# Side-chain swaps in a nanobody against a molybdate-binding protein

The nanobody covers a patch of helices, strands and loops on the molybdate ABC transporter substrate-binding protein of Actinomycetaceae, where exposed hydrophobic side chains lie among charged ones. All structures and binding effects described here come from prediction, not laboratory measurement.

Target sequence: MKKTAKIFATLAAASMMLAACSGSPAPADKEGAEPQTLTVFAAASLNKVFPQIAEEVFEPANEGVKVSFSFEGSSTLVDQLKNGAPADVFASADTRNMDKATDADLVEAPEPFALNTLTLIVPAGNPGGVTGLDDSLKSAKVIKCHAEVPCGNLTNKVLNEAGIELTPVSEEQKVTDVRGKIESGEGDAGFVYMTDAIAAGDKVEIIPIDVKGVNEYPIAVVKDSKSGKLARKFIEAVLSDEGQELLKQYGFARP

Starting nanobody: QVQLQESGGGLVQAGGSLRLSCAASGSDLDDDFYGWYRQAPGKQREFVAISLGKYKRYAGSVKGRFTISRDNAKNTVYLQMNSLEPEDTAVYYCNVIEGYKLYWGQGTQVTVSA

This is the structural model for those sequences.
């Protein structure tokens, strides 16, 4: 069970009332102040780099603030926003899903912050014998994202351009689930972002493919945020030289 | 349009070293994807090494012996191959992804004699 990040369920402490010998109260008085939480809805492919940006760039410059992330497919996140889920920042893995938020008047003007491209991965050792965007995929257990998810939309464009029709063995709601199923060997090949391939490390091999187009990642402040100034500071951290260097280390490109 | 030209292949005795070069023209190299792949006679092309940003990965059969690197000022990617074995005999190809398109070089032959 997870939970309880807000667990300070703490006791009110110390009920010891040996007041008579109390020295000066400790400055632990700040413990009664709850840390301010910034809630960031971010595409699953950001699940390594965004926590690092928060820890290394944003939180040191904003004492008393913690970032809480929800990492899902961008289509899921925008649906949650449309249904009233509270968030302060939304970062999408494509413009199409950010446009849904903009069209519903849920976000301030988005800014592009990163680019990512599709690749093909296989389990280490390539047990399915996959060689590329070719007939080897037709006999392989292929895993991809659903079409409404940014990685699925880009995958479908790539497959259509290559003239390849597939019946995938499963379709996932976020790119990190595709990656996980290839890491475990459940599928023979999966379409993910290059950044996911890097994150998978030695568990997978990259099969390079010719990809036209790229997903542009936009980020925006959610209009109903009660922490709008802080949300903008998080976006500034992502756009800063330090944030962009971290993104580059994970394989994202500048827009 | 990116064009890639490999060089540095040849005949070498087992235990020896070679450095392959892959010079790019038509676009400046940056933090783009670069890779080395090889194809032995009668076999499918196989992964040797890749570099993307600061990440480098190697096939298990070459790890510790081969090193991928690049020189952005010269627009050139390298594969340093040490402790060569006869099983390393193959045509070696470099590739890049630039402008989201995959480009391959024409290949350079490496032959490792016992």

Numbering is sequential along each chain rather than by an antibody scheme. Each mutant is made from, and compared with, the template, meaning the best design so far.

## R57L+Y100N

Predicted affinity after R57L+Y100N stands below that of the template. In the template, CDR2 Arg57 hydrogen-bonds to the backbone of target Gly201, and CDR3 Tyr100 rests on target Leu115 and Val214. Leucine lacks a side-chain donor and asparagine offers little nonpolar surface, but the mutant cannot be placed reliably, and neither swap can be blamed alone.

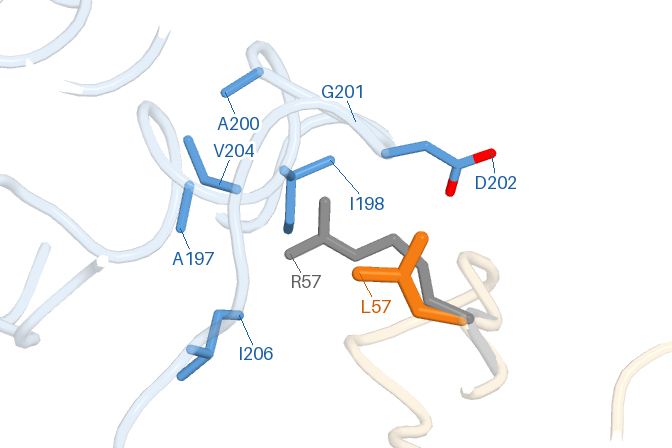
R57L overlaid on the template's pose near target Ile198, Gly201 and Asp202, with the old side chain gray, the new one orange and target residues blue. Here and below, any dashes link polar atoms that lie close in one sampled model; the text goes by what most predictions agree on, which may be fewer bonds.

## K101G

Due to K101G, the modelled interaction is undermined. CDR3 Lys101 only grazes target Asp210 and Val211, and the mutant has no dependable pose. Such light contact explains little, although glycine may loosen the loop or forfeit attraction to the aspartate.

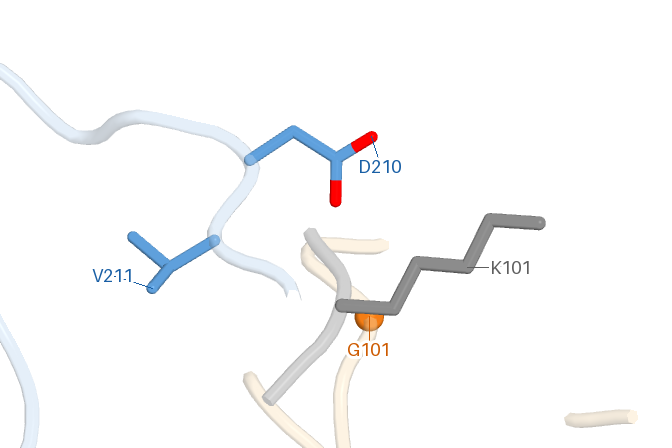
K101G overlaid on the template's pose beside target Asp210 and Val211.

## Y55K+L102Y

As far as binding the target goes, Y55K+L102Y is predicted to be detrimental. CDR2 Tyr55 lies against target Ile198 and Gln249, while CDR3 Leu102 covers target Pro208, Ile209 and Asp210. The mutant's placement is uncertain. Either the charge introduced near Ile198 or the bulkier ring at binder position 102 could be responsible.

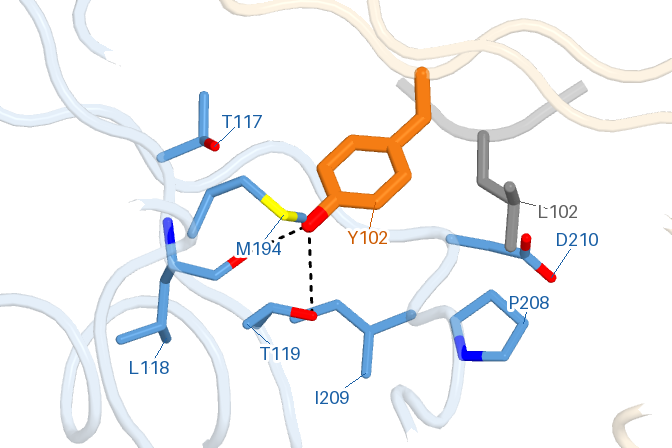
L102Y near target Pro208, Ile209 and Asp210.

## I97V

Computed affinity after I97V falls below the template's. CDR3 Ile97 just brushes target Met194, and no trustworthy pose emerges with valine. Removing a methyl group may put the methionine out of reach, though so marginal a contact hardly accounts for the result.

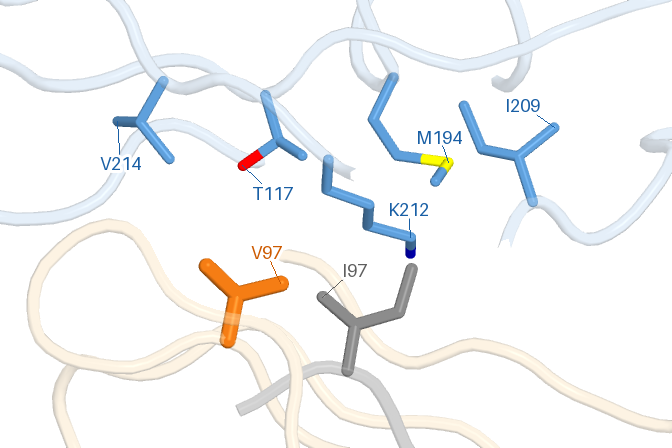
I97V with target Thr117, Met194 and Val214.

## Y100D

Owing to Y100D, the predicted interaction is weakened, and the binding geometry is unresolved. The binder loses the ring that covers target Leu115 and Val214. A short, charged aspartate is costly to desolvate and probably suits this hydrophobic patch poorly.

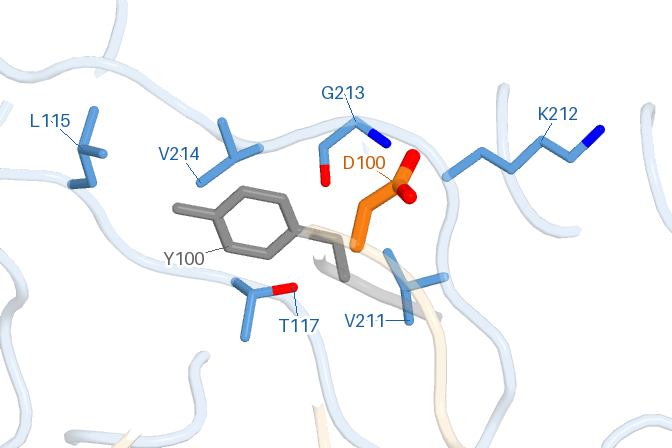
Y100D overlaid on the template's pose near target Leu115 and Val214.

## N95E

For target binding, N95E is expected to be detrimental. Asn95, at the base of CDR3, makes only glancing contact with target Pro208, and the mutant adopts no convincing pose. A longer, charged side chain may be hard to accommodate there.

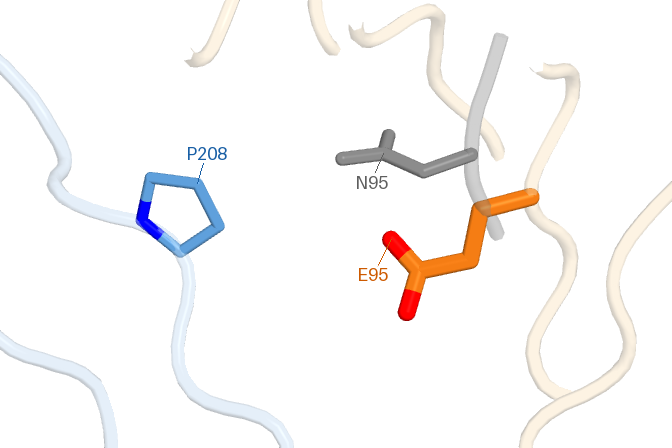
N95E beside target Pro208.

## L102F

Affinity after L102F is predicted to stand below the template's. Binder Leu102 fits against target Pro208, Ile209 and Asp210, whereas the phenylalanine mutant cannot be positioned with confidence. Both side chains are hydrophobic, which suggests that size or shape matters here.

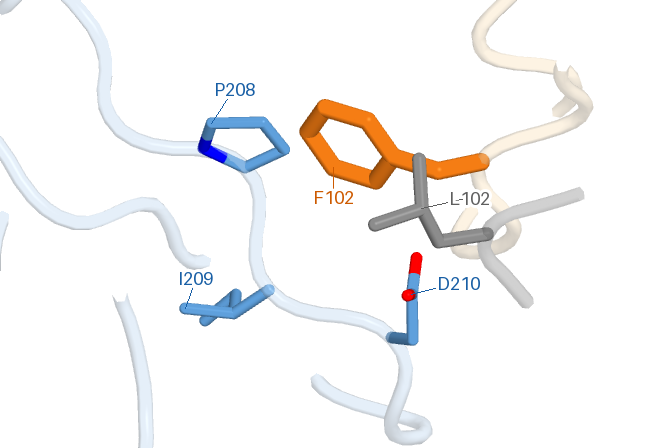
L102F at target Pro208, Ile209 and Asp210.

## L102N

Due to L102N, the computed interaction is undermined, again without a reliable pose. Asparagine approaches leucine in size but presents a polar amide to the target stretch from Pro208 to Asp210. Taken with the phenylalanine mutant, this implies a preference for a mid-sized aliphatic side chain.

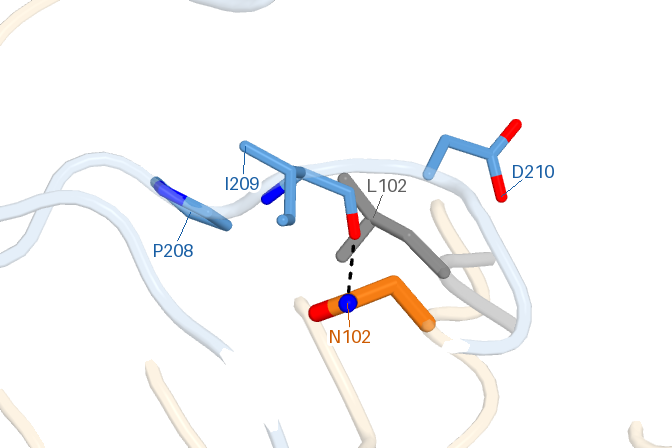
L102N against target Pro208, Ile209 and Asp210.

## G99P

As far as binding goes, G99P is predicted to be beneficial, and it enters the template. CDR3 Gly99 has no persistent target contact, while proline lightly touches target Leu115, Thr117, Lys212, Val214 and Ala253.

The pose also shifts. Binder Phe33 meets target Gly251, and in the framework Tyr37 hydrogen-bonds to the backbone of target Ile206 and Phe47 settles on target Glu205. Because proline's own contacts are faint, the gain plausibly comes from a stiffer CDR3 that seats the nanobody differently.

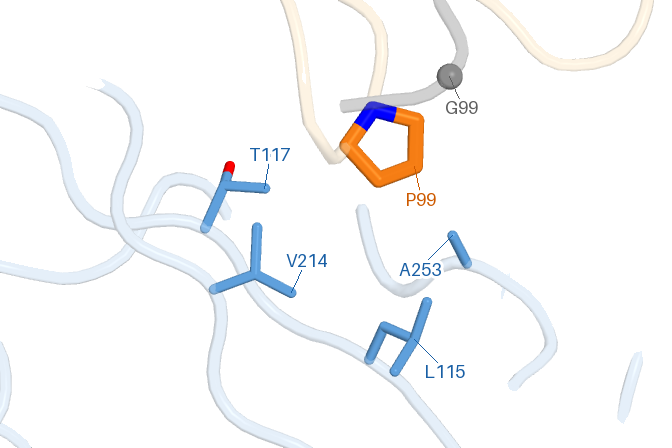
G99P, with the old binder overlaid on the new pose, near target Leu115, Thr117, Val214 and Ala253.

## R57N

Predicted affinity after R57N stands far above that of the template, and the swap is kept. In the shifted pose, binder Arg57 hydrogen-bonds to the backbone of target Ile198 and leans on Gly201. Asparagine instead bonds to the Gly201 backbone and lies against target Asp202, while binder Leu52 loses its packing on Ile198.

A short amide probably matches this loop's backbone with less conformational cost than a long arginine. The leucine tried earlier could not form such a bond.

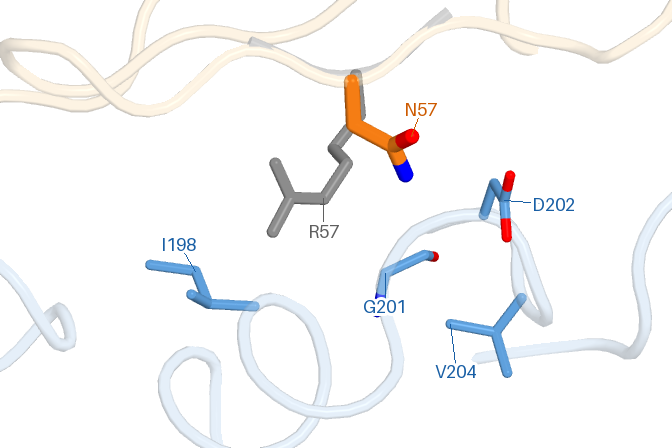
R57N among target Ile198, Gly201, Asp202 and Val204.

## L52Y+G53V

Due to L52Y+G53V, the modelled interaction is reinforced, and both CDR2 swaps are carried forward. Binder Leu52 only skims target Ile198, Lys248 and Gly251. Tyrosine packs against them and hydrogen-bonds to the Lys248 backbone. Binder Val53 also rests on Lys248, where glycine had no lasting contact, although binder Phe33 leaves Gly251.

The larger side chains appear to fill space beside the target's helices, but their separate contributions are unknown.

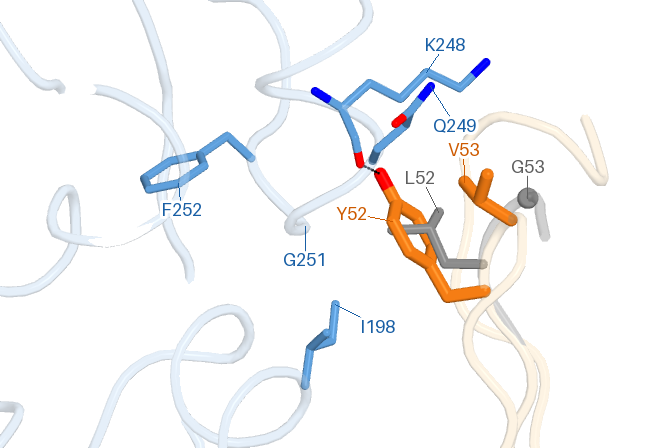
L52Y+G53V with target Ile198, Lys248 and Gly251.

## N95R

For target binding, N95R is predicted to be strongly detrimental. Where binder Asn95 merely grazes target Pro208, arginine forms a salt bridge with target Asp210 and a hydrogen bond to the Ile209 backbone. Binder Tyr55 also gains contact with target Ile206.

However, binder Tyr37 loses its bond to Ile206, Asn57 leaves target Asp202, and Ile97 leaves target Met194. As with glutamate, a longer charged residue seems to fit poorly, here disturbing more than its new bonds repay.

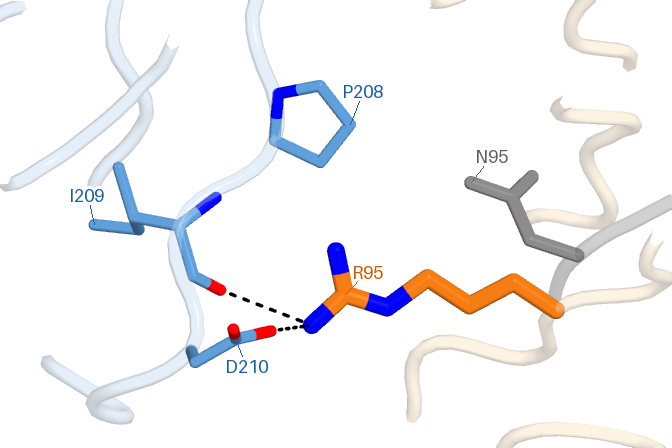
N95R near target Pro208, Ile209 and Asp210.

## L102A

Computed affinity after L102A stands below the template's. Binder Leu102 covers target Pro208 and Asp210, but alanine keeps no stable contact. Although binder Pro99 now presses on target Val214, the links from binder Tyr37, Asn57 and Ile97 to target Ile206, Asp202 and Met194, respectively, are lost. Leucine may therefore help brace the wider interface.

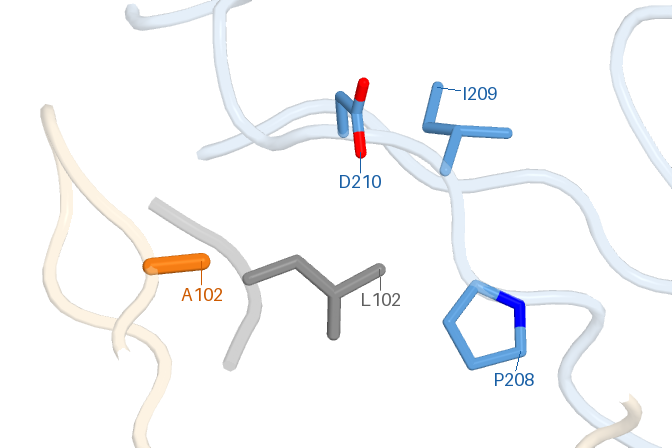
L102A opposite target Pro208, Ile209 and Asp210.

## F33K

Owing to F33K, the predicted interaction is severely undermined. CDR1 Phe33 spans target Met194 and Ile198. Lysine retains Met194 and reaches target Gly251, bonding to its backbone, but gives up Ile198. Elsewhere, binder Ile50 gains target Ile206 and binder Leu102 loses target Pro208. One hydrogen bond probably cannot compensate for replacing an aromatic ring with a charge on this nonpolar surface.

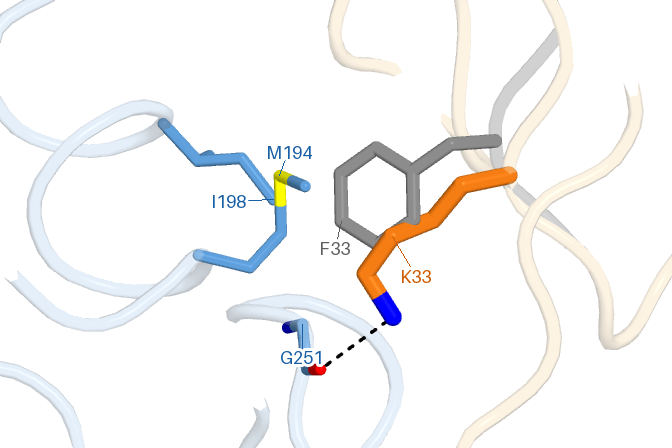
F33K with target Met194, Ile198 and Gly251.

## Y100H

As far as binding goes, Y100H is expected to be about neutral, and the template keeps tyrosine. Binder His100 preserves the contact with target Val214 but not that with Leu115. Since aspartate fares worse here, albeit in an earlier template, a ring over Val214 may be what matters most.

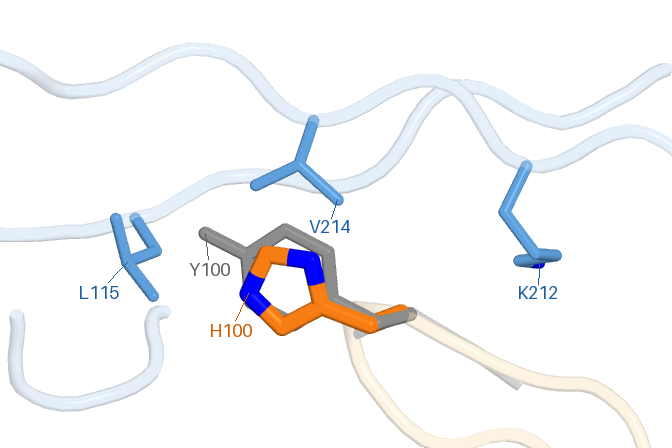
Y100H near target Leu115, Lys212 and Val214.

## Y52H

Predicted affinity after Y52H stands roughly level with the template's, and the swap is not adopted. Binder His52 still rests on target Ile198 and bonds to the Lys248 backbone. It loses tyrosine's packing on Lys248 and Gly251, but binder Phe33 returns to Gly251. Either ring, bearing a hydrogen-bond donor, appears sufficient.

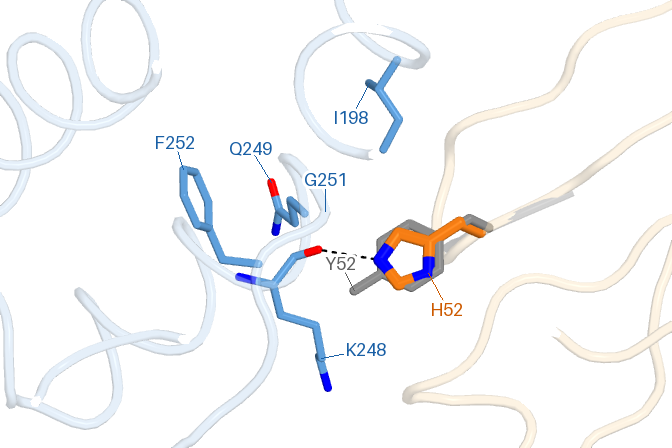
Y52H beside target Ile198, Lys248 and Gly251.

## The resulting design

The best design overall is L52Y+G53V+R57N+G99P. It has a confidently modelled interface and is predicted to bind far better than the starting nanobody.

Final sequence: QVQLQESGGGLVQAGGSLRLSCAASGSDLDDDFYGWYRQAPGKQREFVAISYVKYKNYAGSVKGRFTISRDNAKNTVYLQMNSLEPEDTAVYYCNVIEPYKLYWGQGTQVTVSA

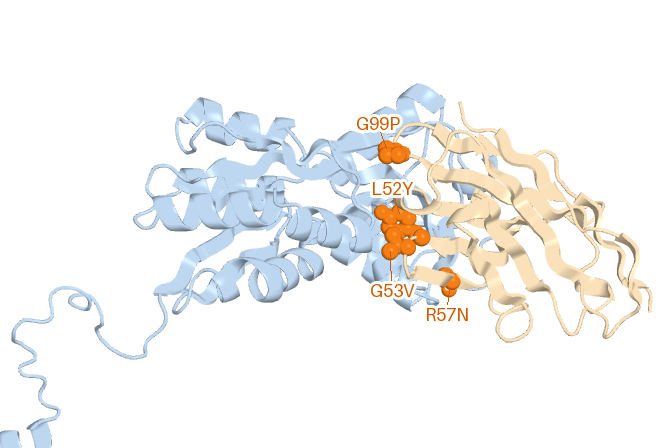
The whole final complex, with the target pale blue, the binder pale orange and side chains that differ from the start as orange spheres.

## What the target asks of a binder

At target Met194 and Ile198, the predictions favor nonpolar cover, supplied by binder Phe33, Tyr55 and Ile97. Toward target Lys248, they favor tyrosine or histidine at binder position 52, alongside Val53 and a salt bridge from Asp31. The target loop around Gly201 suits the short amide of binder Asn57, which in the final model bonds to the backbones of both Gly201 and Val204.

In CDR3, the preferred residues are proline at 99, whose backbone bonds to target Thr117 in the final model, a ring at 100 over target Val214, and leucine at 102 against target Pro208. Framework Tyr37 and Trp104 also cover Pro208, and Lys63 pairs with target Asp202, though these were never varied.

The predictions disfavor long charged side chains at binder position 95, lysine at 33, aspartate at 100, trimming Ile97 or Lys101, and aromatic, polar or small replacements for Leu102. They also argue against adding a salt bridge or hydrogen bond at the expense of the surrounding fit.